The target is a bacterial plasmid stabilization protein: MAGSIDLDWSDDALADLDRFAAFLQQQSPELAAIVAEEIIARAQLLSRHPKLGRPISTREEYRQIVMQVLGGTYVFQYRYDGNRIVMLRVFHGREAR

The starting binder is a nanobody, numbered sequentially along its chain: QVQLQESGGGLVQAGGSLRLSCAVSGITFSNAAMYWYRQAPGKQRELVAIIFGSRFTIYADSAKGRFTISRDNTKNTVYLQMDNLKPEDTAVYYCNAFINGVRYWGQGTQVTVSS

Computed backbone of the complex, before any changes:
């Protein structure tokens, strides 16, 4: 409806999800399904609240939001250009070194 | 308006195969996470499989190794290939789309597996 923005997933973001799903499904397929559903649902919240994340560069259209998903911390990096959202990357907790 | 239409259900003998289809209109299909659920009489609806994008798939334990979810974005259709069917797979199978914070359900298609 009004205020709902189209949300797309880049190939890199889908690959990030594949990495998480593969790991979790090896441990517990049931857990992997639940986590995947929550990650998708949380990311799609941005379709109604595209500025919920904060800018991560001098280009304010690039944004980041940190969300808790079933005890795990996930960082979503996305671009919002005023018309649509593209999920760029999904990181688990602390992946920086 | 959004429409999800399942097809491909029916009666099959144990050990057989069926391919379910779900045709989708009224949304940007490639952006939707697509699900198959099933509900047997007297039981709660349960997840069977998820597909998001072209390759991100998740299967319930009951489906793993026997069922394959896939999608064709040129036909706006999601599929469930069911092999080595068992009487315990007897259920109504539902297609579901999740996009932009909204979940849409199909009407369901009956799968009956006889012993």
């Amino acid at each position: 409806m009004a205020g709902s923005i189209d949300l797309d997933w880049s190939d890199d973001a889908l690959a990030d999800l594949d990495r998480f799903a593969a790991f979790l499904q090896q441990q517990s397929p049931e857990l992997a399904a639940i986590v995947a559903e929550e990650i998708i649902a949380r990311a799609q919240l941005l379709s109604r609240h595209p500025k919920l994340g904060r800018p991560i560069s001098t280009r304010e259209e690039y944004r980041q939001i940190v969300m808790q998903v079933l005890g795990g911390t996930y960082v979503f990096q996305y671009r919002y250009d005023g018309n649509r959202i593209v999920m760029l990357r999904v990181f688990h907790g602390r992946e920086a070194r | 308006q959004v429409q999800l239409q399942e097809s491909g259900g029916g009666l099959v003998q144990a050990g057989g195969s069926l391919r379910l289809s779900c045709a989708v209109s009224g949304i940007t299909f490639s952006n939707a996470a697509m699900y198959w659920y099933r509900q047997a009489p007297g039981k709660q609806r349960e997840l069977v499989a998820i597909i998001f994008g072209s390759r991100f798939t998740i299967y319930a334990d009951s489906a793993k190794g026997r069922f394959t979810i896939s999608r064709d974005n040129t036909k706006n259709t999601v599929y469930l290939q069911m092999d080595n069917l068992k009487p315990e797979d007897t259920a109504v199978y539902y297609c579901n789309a999740f996009i932009n914070g909204v979940r849409y359900w199909g009407q369901g298609t009956q799968v009956t597996v006889s012993s």

All structures and effects on binding described here are computed predictions, not measurements.

## Design 1: Y35R + F52Y + G53S

The starting binder, our first reference, has no reliably modelled position on the target, so its Y35 (CDR1), F52 and G53 (CDR2) have no assignable partners. Is predicted binding worse or better with Y35R + F52Y + G53S?

Prediction: Worse. The placement stays uncertain, leaving no contacts to explain the decline.

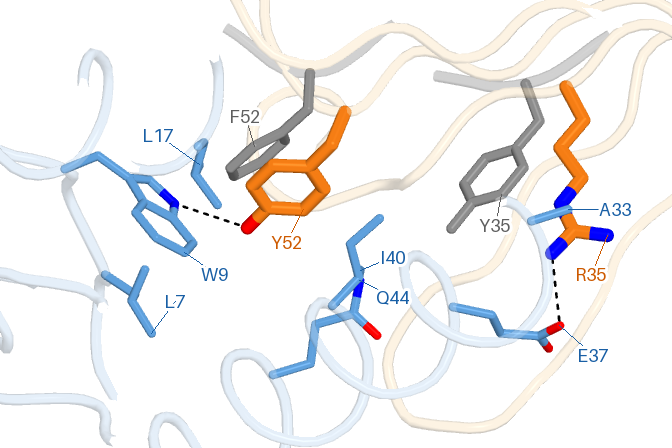
F52Y and Y35R near target W9, L17, E37 and I40, with old side chains gray, new ones orange and target residues blue. Throughout, dashed lines are the polar contacts of just the one model drawn; the description keeps to bonds found in a majority of the models.

## Design 2: N31E

The binder's N31, in CDR1, likewise has no established partner. Is N31E, which adds a negative charge, predicted to be harmful or helpful?

Prediction: Harmful, apparently. The complex remains too uncertain to show why, and the starting binder stays the reference.

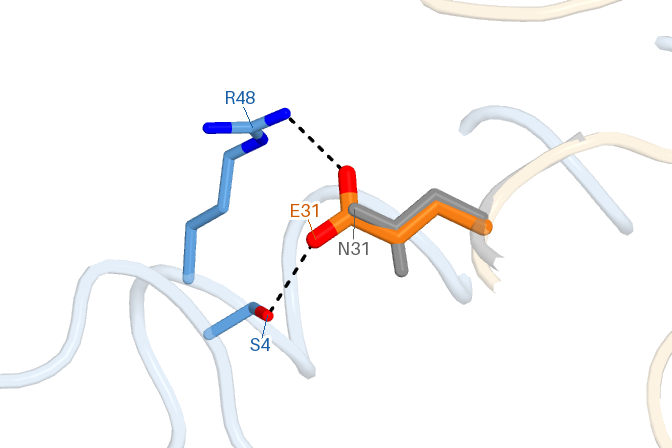
N31E near target S4 and R48, with the old binder laid onto the new pose.

## Design 3: I50Y + F52M + F56K

The binder's I50, F52 and F56 are hydrophobic CDR2 residues, as yet without assignable contacts. Is I50Y + F52M + F56K likely to make the binder stickier toward the target?

Prediction: No, likely less sticky. No dependable binding arrangement emerges, and the substitutions' effects cannot be separated.

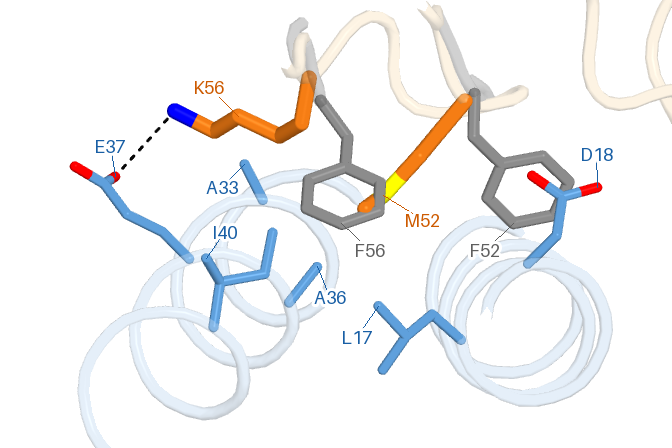
F52M and F56K near target L17, D18, A36 and I40, with the old binder laid onto the new pose.

## Design 4: A33L

The binder's A33, in CDR1, offers only a methyl group and has no known partner. Is predicted binding worse or better with A33L?

Prediction: Far better. The binder now takes a well-defined position, with L33 against E37 on a target helix. Leucine probably reaches the nonpolar stem of the glutamate, filling space that alanine cannot. This design becomes the reference.

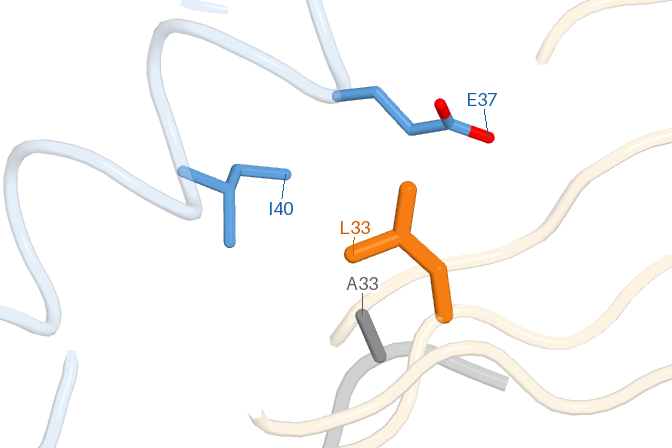
A33L beside target E37 and I40.

## Design 5: R55K + I58R + F98N

In the binder's CDR2, R55 rests against target L14 and forms a salt bridge with D18, while I58 lies across target A21, Q25, P29, A32 and A33. In CDR3, F98 touches target E37. Is R55K + I58R + F98N predicted to be harmful or helpful?

Prediction: Very harmful, apparently. The binder loses its defined position. Lysine preserves the charge at 55, so replacing hydrophobic side chains at 58 and 98 is a plausible cause, though none is tested alone here.

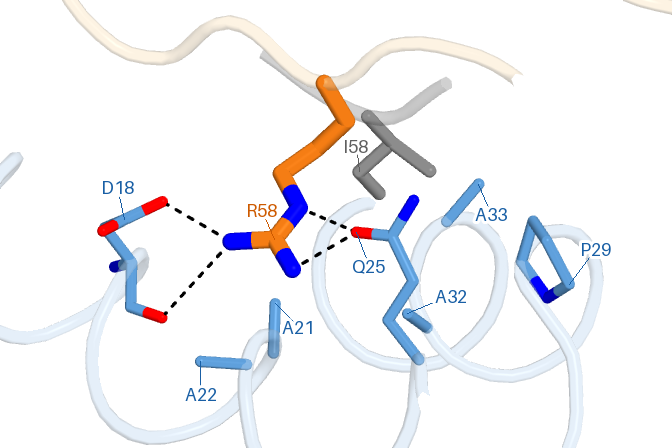
I58R among target A21, Q25, P29, A32 and A33.

## Design 6: L33D

The binder's L33 leans against target E37. Is L33D likely to make the binder stickier?

Prediction: No, likely much less sticky. The complex can no longer be modelled reliably. Aspartate presumably sacrifices leucine's nonpolar contact while bringing a negative charge close to that of E37.

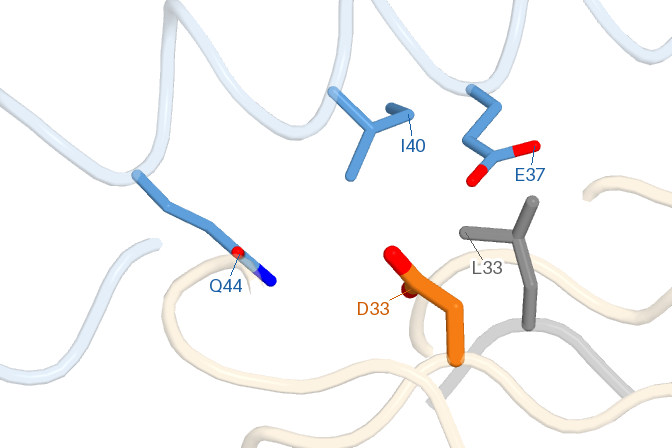
L33D near target E37, I40 and Q44.

## Design 7: I58Q

The binder's I58 covers the target patch of A21, Q25, P29, A32 and A33. Is predicted binding worse or better with I58Q?

Prediction: Far worse. Again the placement becomes uncertain. Alanines and proline make this patch largely nonpolar, so a glutamine amide would probably shed water there without finding enough hydrogen bonds in return.

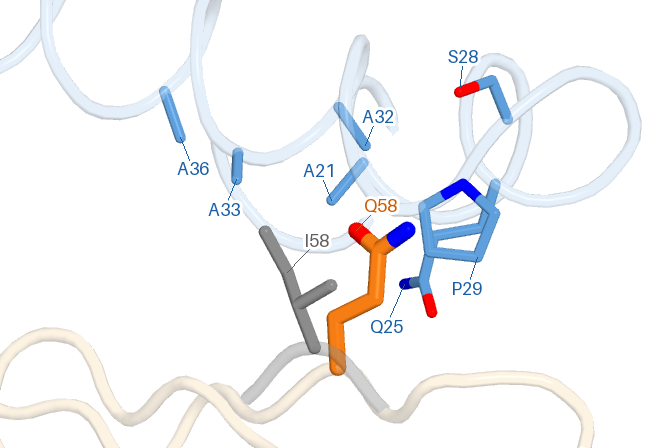
I58Q near target A21, Q25, P29 and A33, with the variant laid onto the earlier design's pose.

## Design 8: F98V

The binder's F98 sets its aromatic ring against target E37. Is F98V predicted to be harmful or helpful?

Prediction: Helpful, apparently. V98 still touches E37, while the binder's Y35 stops packing against that residue. A smaller hydrophobic group may fit more comfortably here, although the contacts do not clearly explain the gain. F98V joins A33L in the reference.

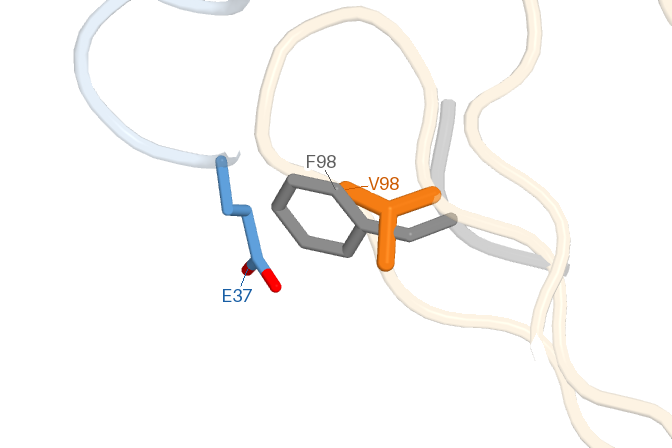
F98V beside target E37.

## Design 9: N100R

The binder's N100, in CDR3, makes a backbone hydrogen bond to target Q44. Is N100R likely to make the binder stickier?

Prediction: No, likely less sticky. R100 keeps the same bond, as a backbone interaction allows, and its long, charged side chain gains no partner. The contacts leave the decline unexplained.

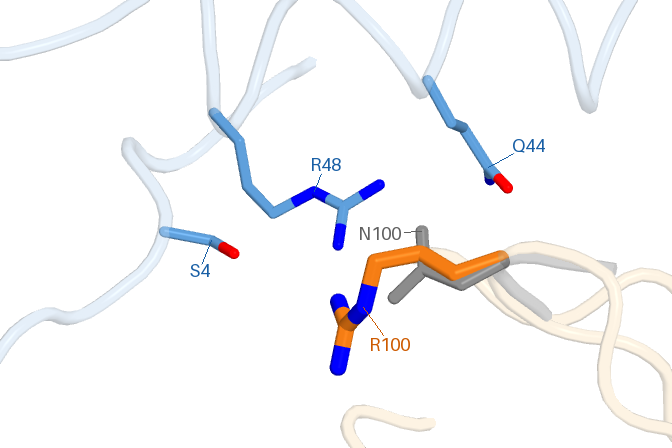
N100R near target S4, Q44 and R48.

## Design 10: Y35S + I50V + I99L

The binder's Y35 hydrogen-bonds to target E37, its I50 rests on target A33, and its I99, in CDR3, grazes target Q44. Is predicted binding worse or better with Y35S + I50V + I99L?

Prediction: Better. S35 has no lasting target contact, V50 only brushes target A33, and L99 still grazes Q44. The binder's L33 also loses a contact with target I40. These losses do not explain the gain; smaller side chains might ease crowding, but no single substitution can be credited. All three enter the reference.

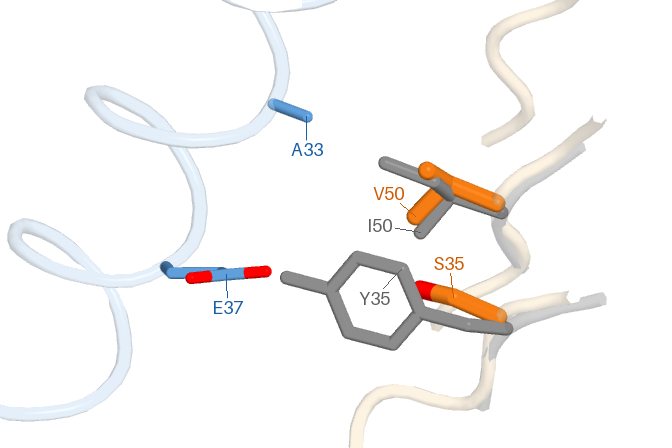
Y35S and I50V near target A33 and E37.

## Design 11: F52Y + F56I + G101L

The binder's F52 nestles among target W9, L14, L17 and I40, and its F56 lies against target L17, D18, A21 and A36. Its G101, in CDR3, skims target A41 and Q44. Is F52Y + F56I + G101L predicted to be harmful or helpful?

Prediction: Very harmful, apparently. Y52 hydrogen-bonds to W9 and still touches W9 and I40, but loses L14 and L17. I56 reaches only L14 and L17, while L101 settles against A41. The new interactions probably cannot repay the hydrophobic coverage lost in CDR2, though the blame cannot be divided.

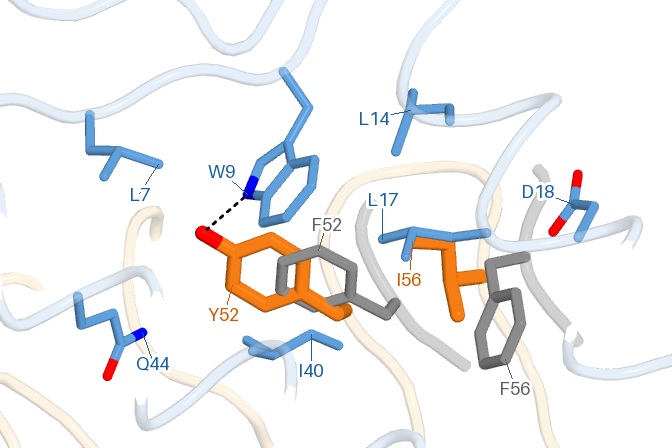
F52Y and F56I among target W9, L14, L17, D18 and I40.

## Design 12: I58S

In the reference, the binder's I58 still spans target A21, Q25, P29, A32 and A33. Is I58S likely to make the binder stickier?

Prediction: No, likely much less sticky. S58 retains only target A33, and the binder's F52 loses target L17. Binder L33 gains target I40 and A41, and framework residue L47 gains target A33, evidently without compensating. Serine seems too small and polar to cover the patch.

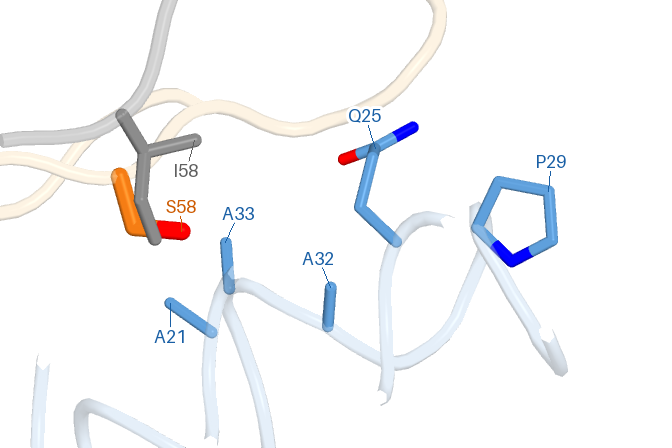
I58S beside target A21, Q25, P29, A32 and A33.

## Design 13: F52L

The binder's F52 sits between W9, on a target strand, and the target's helical L14, L17 and I40. Is predicted binding worse or better with F52L?

Prediction: Far worse. L52 keeps W9 and I40 but loses L14 and L17, and the binder's I58 slips off target P29. Binder L33 gains target I40, and binder L47 gains target A33 and I34. Hydrophobicity alone seems insufficient at 52, where the phenyl ring's size and flat shape probably let it span the site.

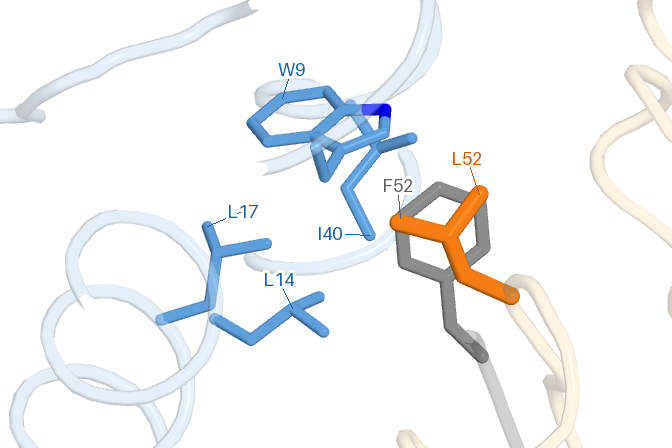
F52L among target W9, L14, L17 and I40.

## Design 14: L33P + I58V + R103K

The binder's L33 touches target E37, its I58 covers the target patch around P29, and its R103, in CDR3, forms a salt bridge with E37. Is L33P + I58V + R103K predicted to be harmful or helpful?

Prediction: Very harmful, apparently. No trustworthy placement remains. Proline may distort CDR1, valine offers less surface, and lysine keeps the charge but not arginine's hydrogen-bonding geometry. Any of these could contribute.

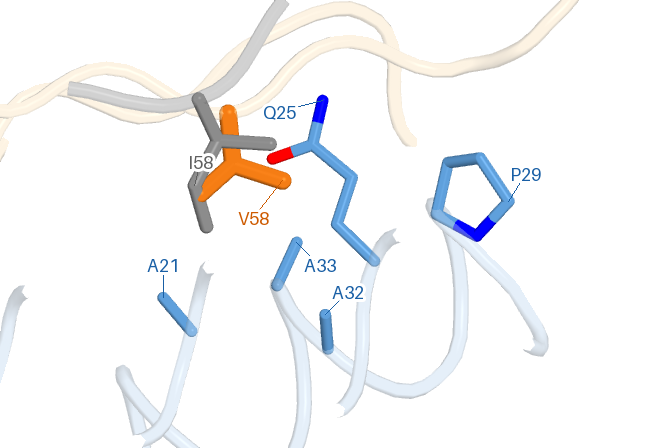
I58V near target A21, Q25, P29, A32 and A33.

## Design 15: I58N

The binder's I58 meets the polar target residue Q25 as well as A21, P29, A32 and A33. Is I58N likely to make the binder stickier?

Prediction: No, likely much less sticky. N58 hydrogen-bonds to Q25 but packs only against target A33, and the binder shifts. Its N31 loses a backbone hydrogen bond to target Q44 and its F52 loses target L17, while its L33 gains target I40 and A41 and its L47 gains target A33. The new hydrogen bond appears a poor trade for broad nonpolar contact.

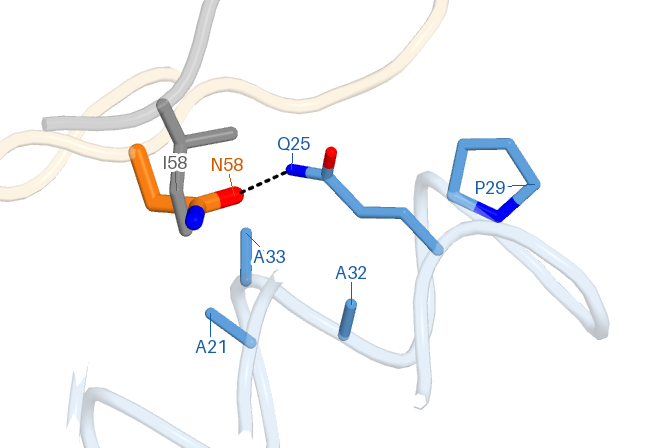
I58N beside target A21, Q25, P29, A32 and A33.

## Design 16: I58Y + Y59I + R103H

Next to the binder's I58, on the target's alanine-rich patch, its Y59 lightly contacts target Q25 and P29. Its R103 pairs with target E37. Is predicted binding worse or better with I58Y + Y59I + R103H?

Prediction: Far worse. The model cannot place the binder with confidence. Tyrosine may be too bulky at 58, and a mostly neutral histidine would be unlikely to sustain the salt bridge, but neither effect is isolated.

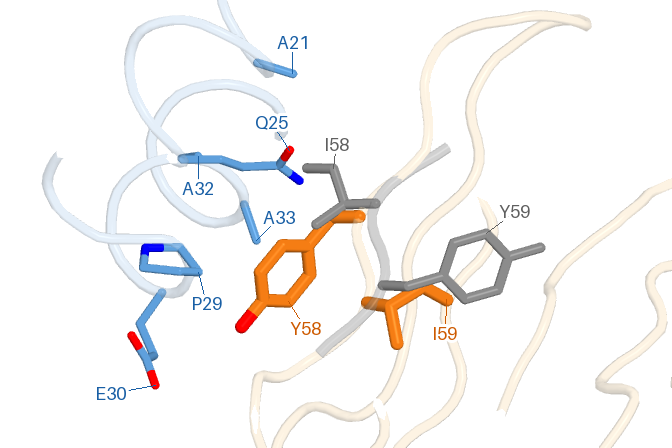
I58Y and Y59I near target Q25, P29, E30 and A33.

## Design 17: L33R + F56H + R103N

The binder's L33 and R103 both engage target E37, while its F56 lies against target L17, D18, A21 and A36. Is L33R + F56H + R103N predicted to be harmful or helpful?

Prediction: Very harmful, apparently. The defined arrangement is lost. Arginine at 33 could in principle pair with E37, but together the substitutions replace two hydrophobic side chains and remove the charge at 103, which probably costs more.

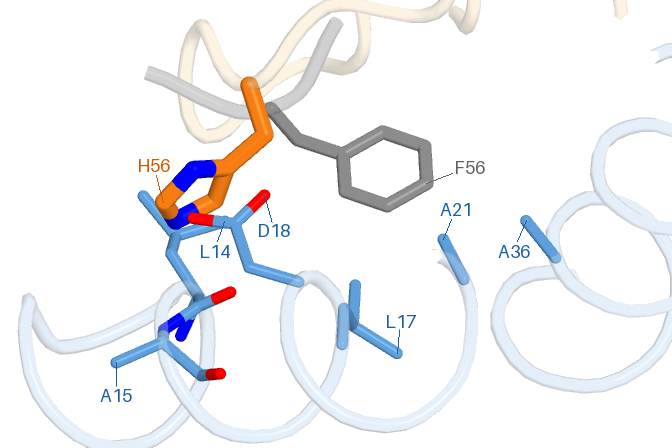
F56H near target L17, D18, A21 and A36, with the variant laid onto the earlier design's pose.

## What the target wants

The best binder is design 10, carrying A33L + Y35S + I50V + F98V + I99L, with a confidently modelled interface and far better predicted binding than the start: QVQLQESGGGLVQAGGSLRLSCAVSGITFSNALMSWYRQAPGKQRELVAVIFGSRFTIYADSAKGRFTISRDNTKNTVYLQMDNLKPEDTAVYYCNAVLNGVRYWGQGTQVTVSS

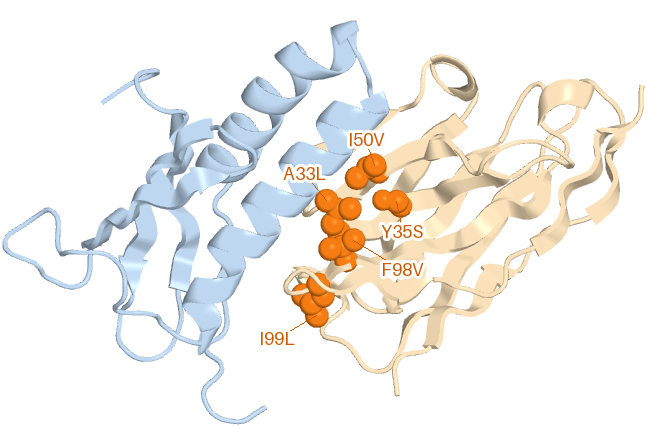
The whole final complex, with the target pale blue, the binder pale orange and side chains that differ from the start as orange spheres.

The predictions favor a hydrophobic CDR2 laid across the target's helices: phenylalanine at 52 for target W9, L14, L17 and I40, and isoleucine at 58 for the patch around target P29. The binder's F56 fills in between them, though it is only ever changed alongside other residues.

Around target E37, they favor leucine at binder position 33 and valine over phenylalanine at 98, while the hydrogen bond from binder Y35 appears dispensable. The modelled interface also holds salt bridges from binder R55 to target D18 and binder R103 to target E37, neither tested alone. Binder N31 and N100 bond to target Q44 through their backbones, and binder L47 rests against target E30.

The predictions argue against polar side chains at binder position 58, leucine at 52, aspartate at 33 and arginine at 100, and against giving up close hydrophobic fit for an extra hydrogen bond.